How does a small protein hold on to an exposed strand edge? Backbone hydrogen bonds there have to compete with water, and the surrounding side chains are a mixture of charged, polar and greasy. That is the problem posed by our site on Cys-tRNA(Pro)/Cys-tRNA(Cys) deacylase.

The target: MAKQKGTKTNAVRLVEQQKINYNLIEYSIEESHVDGVTVANKVGYPVHHVFKTLVATAGTGKFFVFVIPVAEELNLKACAKVAGEKKIEMLHVKDLLSTTGYIRGGCSPIGMKKLFPTFIEETAADLDYIIVSAGKIGMQIQLNPNDLIHVTSGKFAKLTV

The starting minibinder, 63 residues long: QEIDLKGYKLLSAESIEDNGKIFWEFILEKKKIVVTIYINKKDSSGKELTEKEALKIARTFLQ

Predicted structure:
Amino acid sequence: MAKQKGTKTNAVRLVEQQKINYNLIEYSIEESHVDGVTVANKVGYPVHHVFKTLVATAGTGKFFVFVIPVAEELNLKACAKVAGEKKIEMLHVKDLLSTTGYIRGGCSPIGMKKLFPTFIEETAADLDYIIVSAGKIGMQIQLNPNDLIHVTSGKFAKLTV
Amino acid sequence: QEIDLKGYKLLSAESIEDNGKIFWEFILEKKKIVVTIYINKKDSSGKELTEKEALKIARTFLQ
Repeated sequence: MAKQKGTKTNAVRLVEQQKINYNLIEYSIEESHVDGVTVANKVGYPVHHVFKTLVATAGTGKFFVFVIPVAEELNLKACAKVAGEKKIEMLHVKDLLSTTGYIRGGCSPIGMKKLFPTFIEETAADLDYIIVSAGKIGMQIQLNPNDLIHVTSGKFAKLTV
Repeated sequence: QEIDLKGYKLLSAESIEDNGKIFWEFILEKKKIVVTIYINKKDSSGKELTEKEALKIARTFLQ
């Protein structure tokens, strides 16, 4: 069975540089010809520990990162207030790679091209671990939410409805 | 004591080095899904995990 050596994402590289304790979970999407969403459902994560990364903009050059449970939705008015902006809107998928260095389905809050203001749903603070994308479709990283705060220079906030 | 792997078949359990860190690498299969799980061989206190201890952690990511 072939190992994937050298497929280290920026997210994994950064948590290693910061000496953060983490575990890594990777699915083989190619073997079953199944998309990443279907594979994740079949593996059966504890869904309340799984967080998605959403990127928003307030205009030219202003980007904000929001990390919320996969089952929840952003409250855009609350997020704009938390970000200190009058109004924000979701970044278009076509701009995701050039802005963050990641593609849709593989966007990590860790190791983006630049350090953007990052906010993590406050309920994460009560969990002993969370799971976020490791920066590649089919690859997830499990770590302590306070470590995520440190590596992103982020903060906990109320972001969801 | 036998660890319940929730129907997954353990294909491989190896200690590997990646960039100066050592992990337990578990490769597991259930039906058409293959899952590779890397568990840091040292916990936050610096204690080295045995294969059995690491596999118990790995099973928490299975359903």

The binder's third strand pairs with the target's backbone at Leu24, Glu26 and Ser28. Every structure here is computed, and every verdict on binding comes from prediction, not measurement. Each round makes substitutions in the binder and compares the result with the incumbent, the best design so far.

## Round 1: positions 17, 21 and 32

With Glu17→Lys + Lys21→Arg + Lys32→Ala, predicted affinity increases. On the second strand, Lys21 only grazed the target; Arg21 lies against target Glu16 and Tyr22 and hydrogen-bonds to the Ile20 backbone, as suits a broad guanidinium group. Loop residue Ala32 gains a backbone bond to target Glu30, while position 17 makes no lasting contact either way. We cannot divide the credit, and all three carry forward.

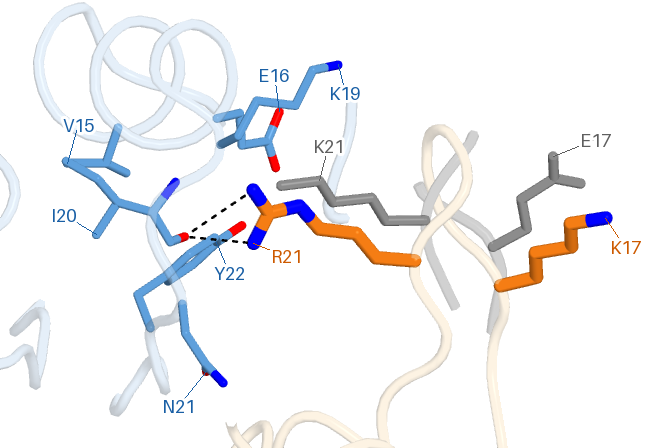
Lys21→Arg and Glu17→Lys with target Glu16, Ile20 and Tyr22; old side chains are gray, new ones orange and target residues blue. In every panel, a dashed line is a polar contact in that particular model; the description keeps to bonds found in a majority of the models.

## Round 2: positions 43 and 63

Asp43→Trp + Gln63→Arg is predicted to stabilize the complex. Loop residue Asp43 just brushed target Asn21, whereas tryptophan spreads across Asn21, Tyr22, Asn23, Gln142 and Leu143, plausibly burying more surface. Terminal Arg63 trades contact with target Tyr45 for hydrogen bonds to Asn41 and the Val43 backbone. Ala32 loses its new bond, but both substitutions stay.

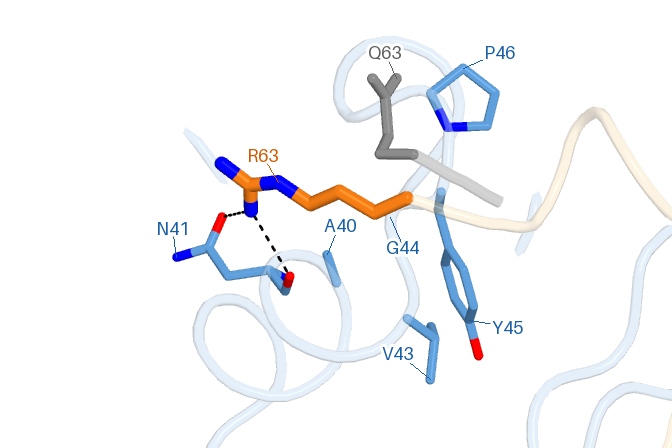
Gln63→Arg with target Asn41, Val43, Gly44 and Tyr45.

## Round 3: positions 21 and 40

Arg21→Phe + Asn40→Ser sharply decreases predicted affinity, and no reliable binding arrangement emerges. Phenylalanine cannot donate arginine's hydrogen bond to target Ile20, and serine may alter how the third strand meets target Asn23. Either could be responsible; we keep neither.

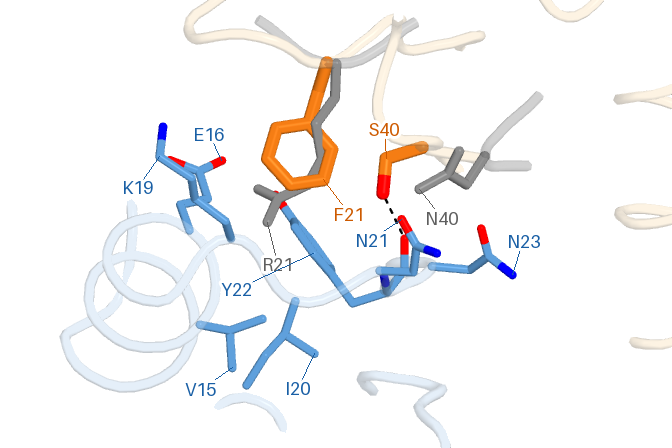
Arg21→Phe and Asn40→Ser with target Glu16, Ile20, Tyr22 and Asn23.

## Round 4: positions 21, 32 and 61

Arg21→Glu + Ala32→Leu + Phe61→Leu is predicted to destabilize the complex severely, leaving its geometry uncertain. Glutamate would bring like charge toward target Glu16. Leucine may cover less than the helix's Phe61, which rests on target Ile25, Tyr129, Ile131 and Gln142. Ala32 had little contact to lose. The causes remain entangled, and the incumbent stands.

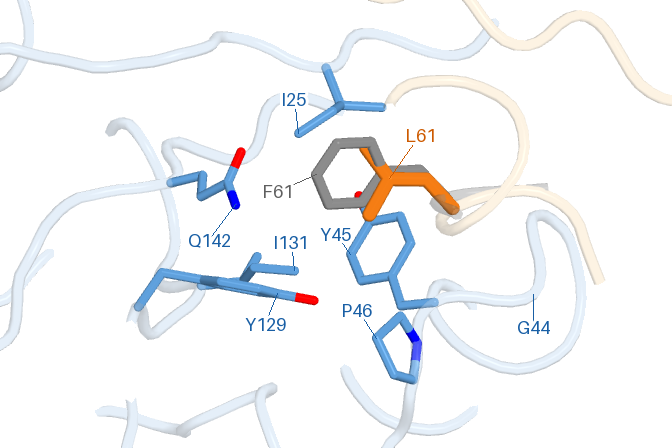
Phe61→Leu, laid onto the earlier design's pose, with target Ile25, Tyr129, Ile131 and Gln142.

## Round 5: position 23

Under Phe23→His, predicted affinity falls steeply. The variant has no dependable placement, and we set it aside. Phe23, on the second strand, leans against target Tyr22, and a smaller, more polar ring is probably a poor replacement there.

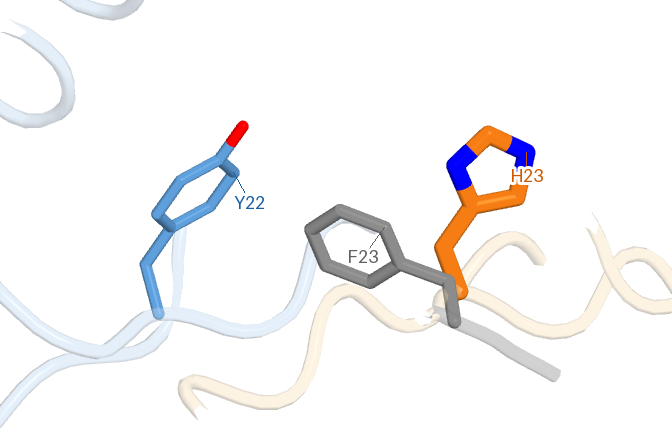
Phe23→His, laid onto the earlier design's pose, beside target Tyr22.

## Round 6: position 38

Tyr38→Phe leaves predicted affinity essentially unchanged. This third-strand residue keeps its backbone bond and side-chain contact with target Leu24, and now also meets Lys5. The hydroxyl appears dispensable, but with nothing gained, tyrosine remains.

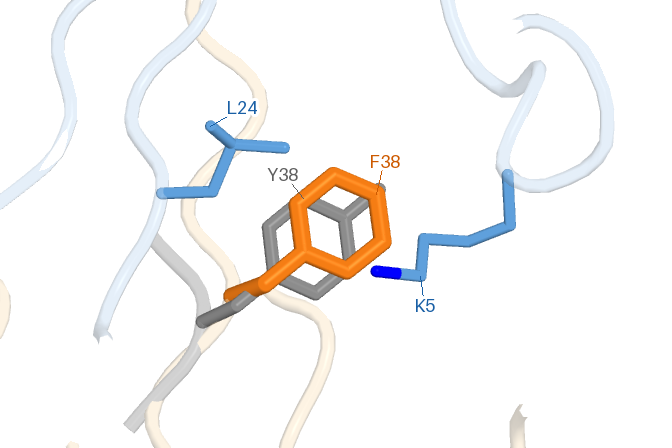
Tyr38→Phe with target Lys5 and Leu24.

## Round 7: position 62

Leu62→Lys is predicted to destabilize the complex greatly, and the binder finds no convincing position. Leu62, just past the helix, only skims target Val43 and Gly44, so its contacts do not explain this. Perhaps it supports the binder's own fold. We retain it.

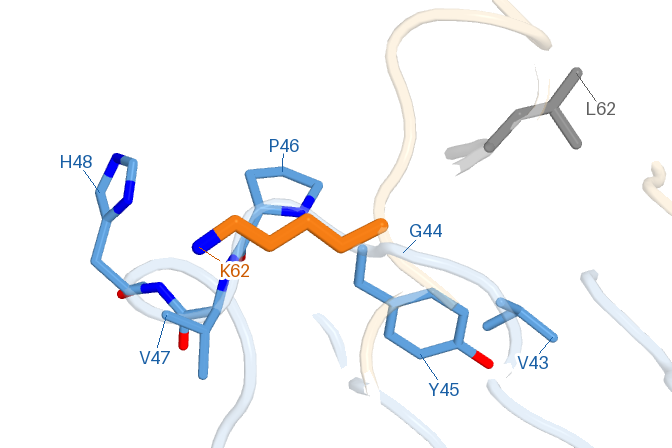
Leu62→Lys, laid onto the earlier design's pose, near target Val43 and Gly44.

## Round 8: positions 38 and 39

For Tyr38→Lys + Ile39→Pro, we see a large decrease in predicted affinity, with no trustworthy model of the complex. These residues sat against target Leu24 and Asn23, respectively. Lysine removes a ring, and proline, lacking an amide hydrogen, tends to disrupt strands. Both are suspects, and both are dropped.

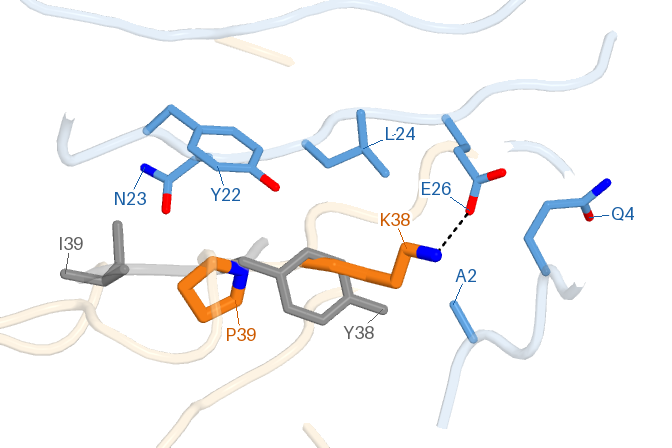
Tyr38→Lys and Ile39→Pro with target Asn23 and Leu24.

## Round 9: position 33

Ile33→Ala increases predicted affinity and gives us a new incumbent. At the start of the third strand, isoleucine pressed on target Lys42; alanine merely grazes Val39, and binder Arg21 loses its bond to target Ile20. Those contacts do not explain the gain, though a smaller side chain might relieve crowding.

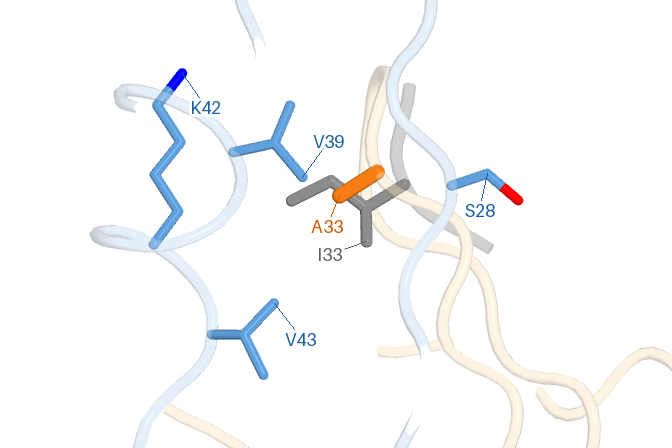
Ile33→Ala with target Ser28, Val39 and Lys42.

## Round 10: positions 34 and 62

Val34→Gln + Leu62→Asn is predicted to destabilize the complex markedly. Position 34 keeps its backbone bond to target Ser28, and position 62 stays peripheral, yet the binder shifts: its Ile3 now meets target Gly44, which Arg63 leaves. Losing strand-favoring valine or hydrophobic leucine could each contribute. The incumbent holds.

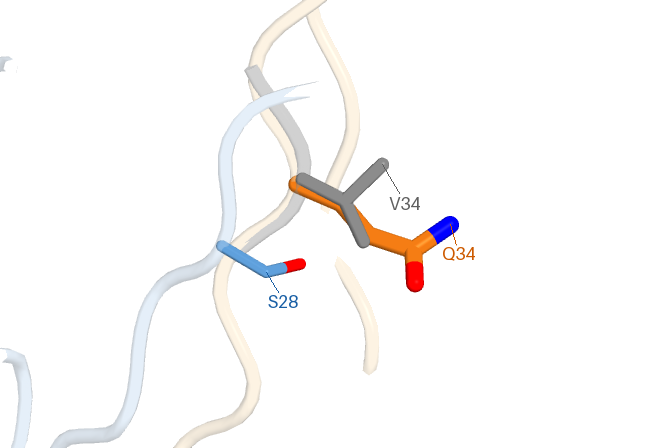
Val34→Gln beside target Ser28.

## Round 11: positions 19, 42 and 62

Predicted affinity drops substantially with Asn19→Asp + Lys42→Arg + Leu62→Lys, all in loops. Asp19 loses the hydrogen bond to target Glu16, perhaps through charge repulsion. Arg42 and Lys62 gain backbone bonds to target Asn21 and Gly44, respectively, without rescuing the design. Leu62→Lys was costly alone and may suffice as an explanation. Nothing carries forward.

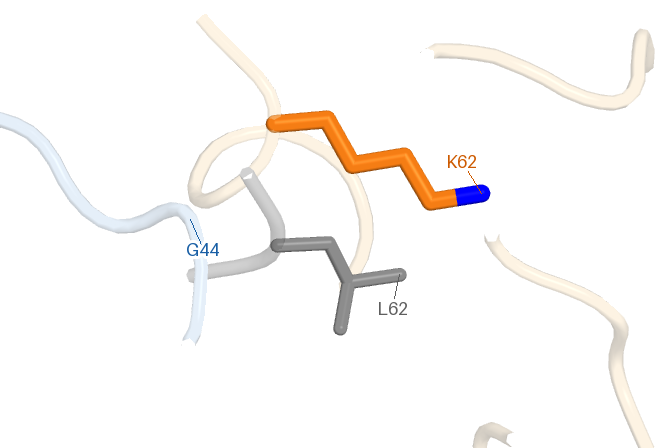
Leu62→Lys beside target Gly44.

## Round 12: position 8

Tyr8→Gln brings a large decrease in predicted affinity and is discarded. This loop tyrosine hardly reached target Lys42, and glutamine makes no stable contact. The binder nevertheless moves, its Arg21 gaining a salt bridge to target Glu16 while its Trp43 leaves target Gln142. The ring's role may be indirect, shaping the binder itself.

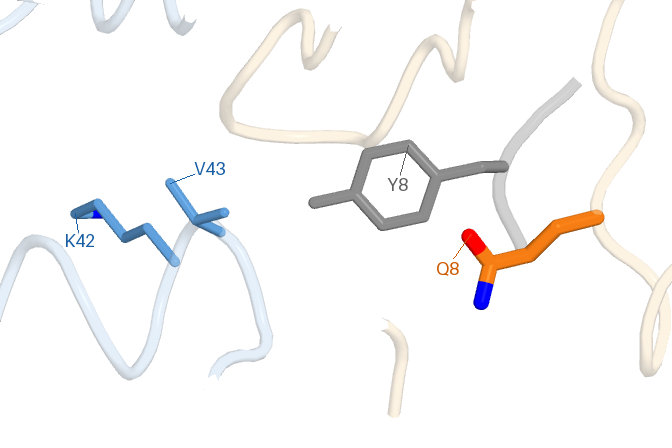
Tyr8→Gln near target Lys42 and Val43.

## Round 13: positions 23, 39 and 62

Phe23→Tyr + Ile39→Leu + Leu62→Ser is predicted to destabilize the complex heavily, and no clear arrangement survives. The new hydroxyl near target Tyr22, or the altered branching beside target Asn23, could matter. Position 62 also turns polar again, so we cannot single out either. The incumbent continues.

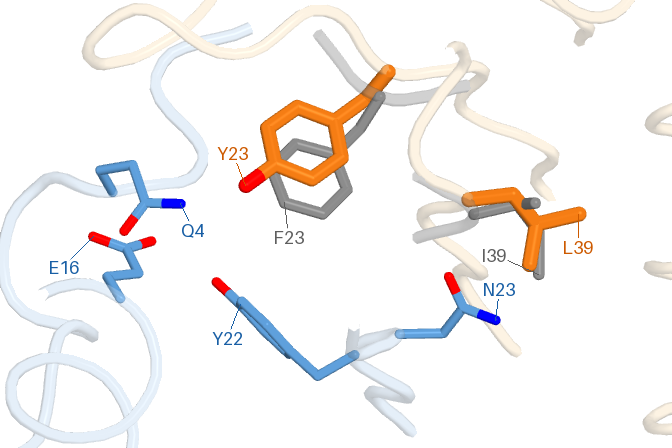
Phe23→Tyr and Ile39→Leu with target Tyr22 and Asn23.

## Round 14: position 19

Asn19→His is predicted to stabilize the complex, and we adopt it. Asparagine hydrogen-bonded to target Glu16; histidine rests against that residue and bonds to target Lys8, suggesting that a polar ring serves both neighbors. Binder Arg21 also regains its bond to target Ile20, although contacts are lost at the binder's C-terminal end.

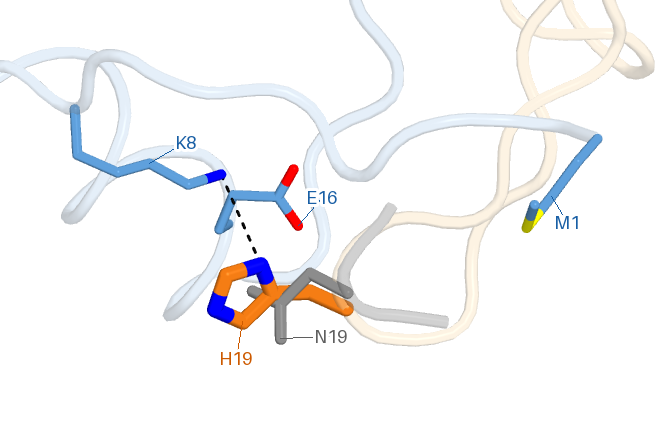
Asn19→His with target Met1, Lys8 and Glu16.

## Round 15: position 40

With Asn40→Tyr, predicted affinity decreases sharply. The backbone bond to target Asn23 persists, but the hydrogen bond to Asn21 becomes simple contact, and binder Lys42 loses its own bond to that residue. The compact amide seems to fit this polar spot better, so it stays.

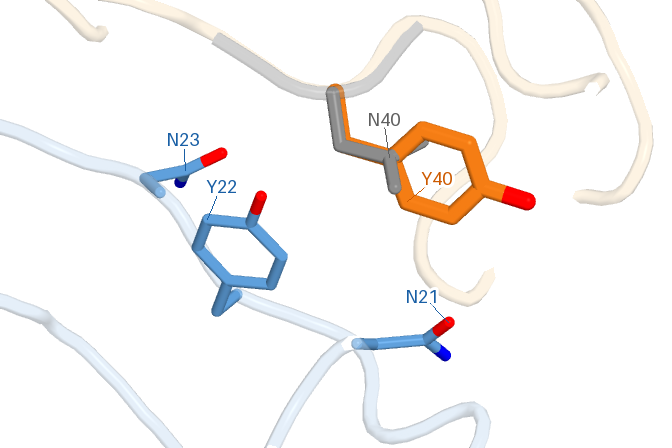
Asn40→Tyr with target Asn21, Tyr22 and Asn23.

## Round 16: position 35

Val35→Tyr is predicted to destabilize the complex considerably. Both side chains reach target Tyr27 from the third strand, but binder Phe61 and Arg63 now lose their contacts with it. The larger ring probably crowds them out. We keep valine.

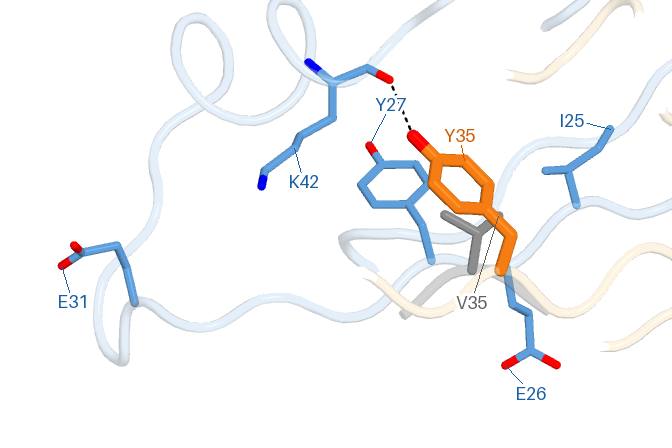
Val35→Tyr with target Ile25, Glu26 and Tyr27.

## Round 17: position 43

Predicted affinity plunges with Trp43→Ser. Tryptophan's broad footprint, by now including target Tyr129, shrinks to a glancing contact with Asn21. The binder shifts, and its Asp18 loses a salt bridge to target Lys8. Here the substitution stands alone, supporting the idea that the indole is an anchor. Tryptophan remains.

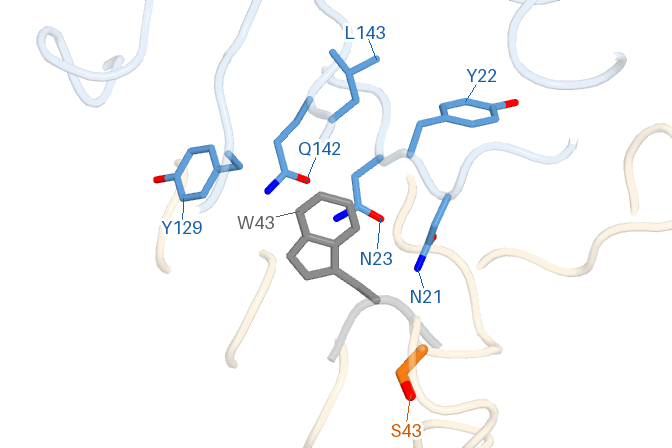
Trp43→Ser with target Asn21, Tyr22, Asn23, Tyr129, Gln142 and Leu143.

## Round 18: positions 32 and 63

Ala32→Tyr + Arg63→Pro causes a steep decrease in predicted affinity. Tyr32 settles against target Glu30, but Pro63 meets Lys42 and Val43 without arginine's reach to Tyr27 and Val39. Hydrogen bonds to target Ser28 and Asn21 also disappear. Added bulk or a stiffer tail could be responsible, and we keep neither.

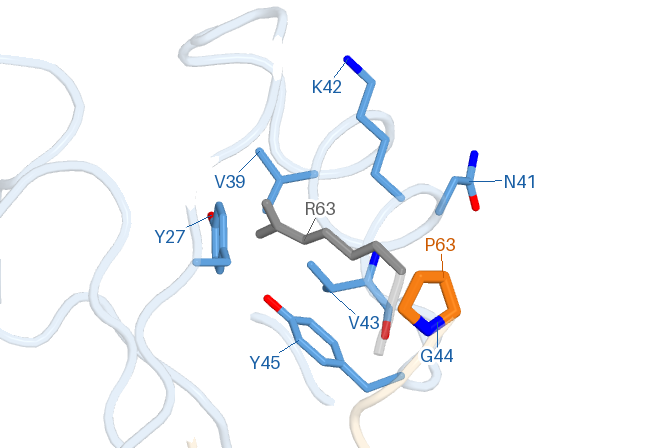
Arg63→Pro with target Tyr27, Val39, Lys42 and Val43.

## What the target asks of a binder

The best design is the round 14 incumbent, with a confidently modelled interface and far higher predicted affinity than the start. It carries Glu17→Lys + Asn19→His + Lys21→Arg + Lys32→Ala + Ile33→Ala + Asp43→Trp + Gln63→Arg.

Its sequence: QEIDLKGYKLLSAESIKDHGRIFWEFILEKKAAVVTIYINKKWSSGKELTEKEALKIARTFLR

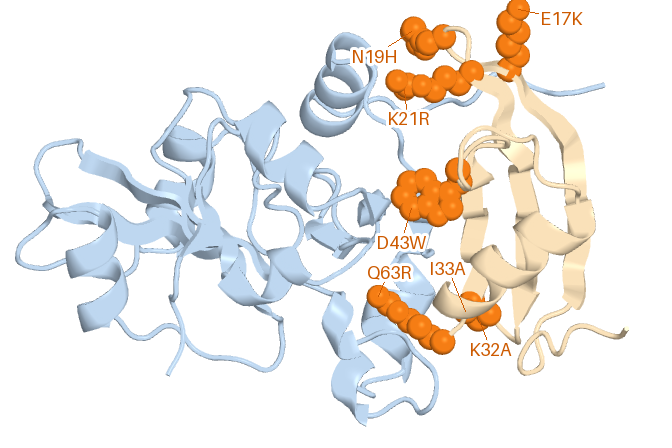
The whole final complex, target pale blue and binder pale orange, with side chains that differ from the start as orange spheres.

The predictions favor an intact strand pairing through binder positions 34, 36 and 38, with small Ala33, compact Val35 against target Tyr27, and either tyrosine or phenylalanine at 38. Around that strand, they favor Trp43 spread over the target's Asn21–Asn23 and Gln142–Leu143 stretches, and Phe23 against target Tyr22. Polar partners suit the polar spots: binder His19 between target Lys8 and Glu16, and binder Asn40 at target Asn21.

Binder Arg21, Phe61 and Arg63 also carry the modelled interface, though none was changed alone. The predictions argue against tyrosine at 35 or 40, histidine at 23 and serine at 43. They also disfavor trading Tyr8 or Leu62 for the polar residues tried, even though both scarcely contact the target.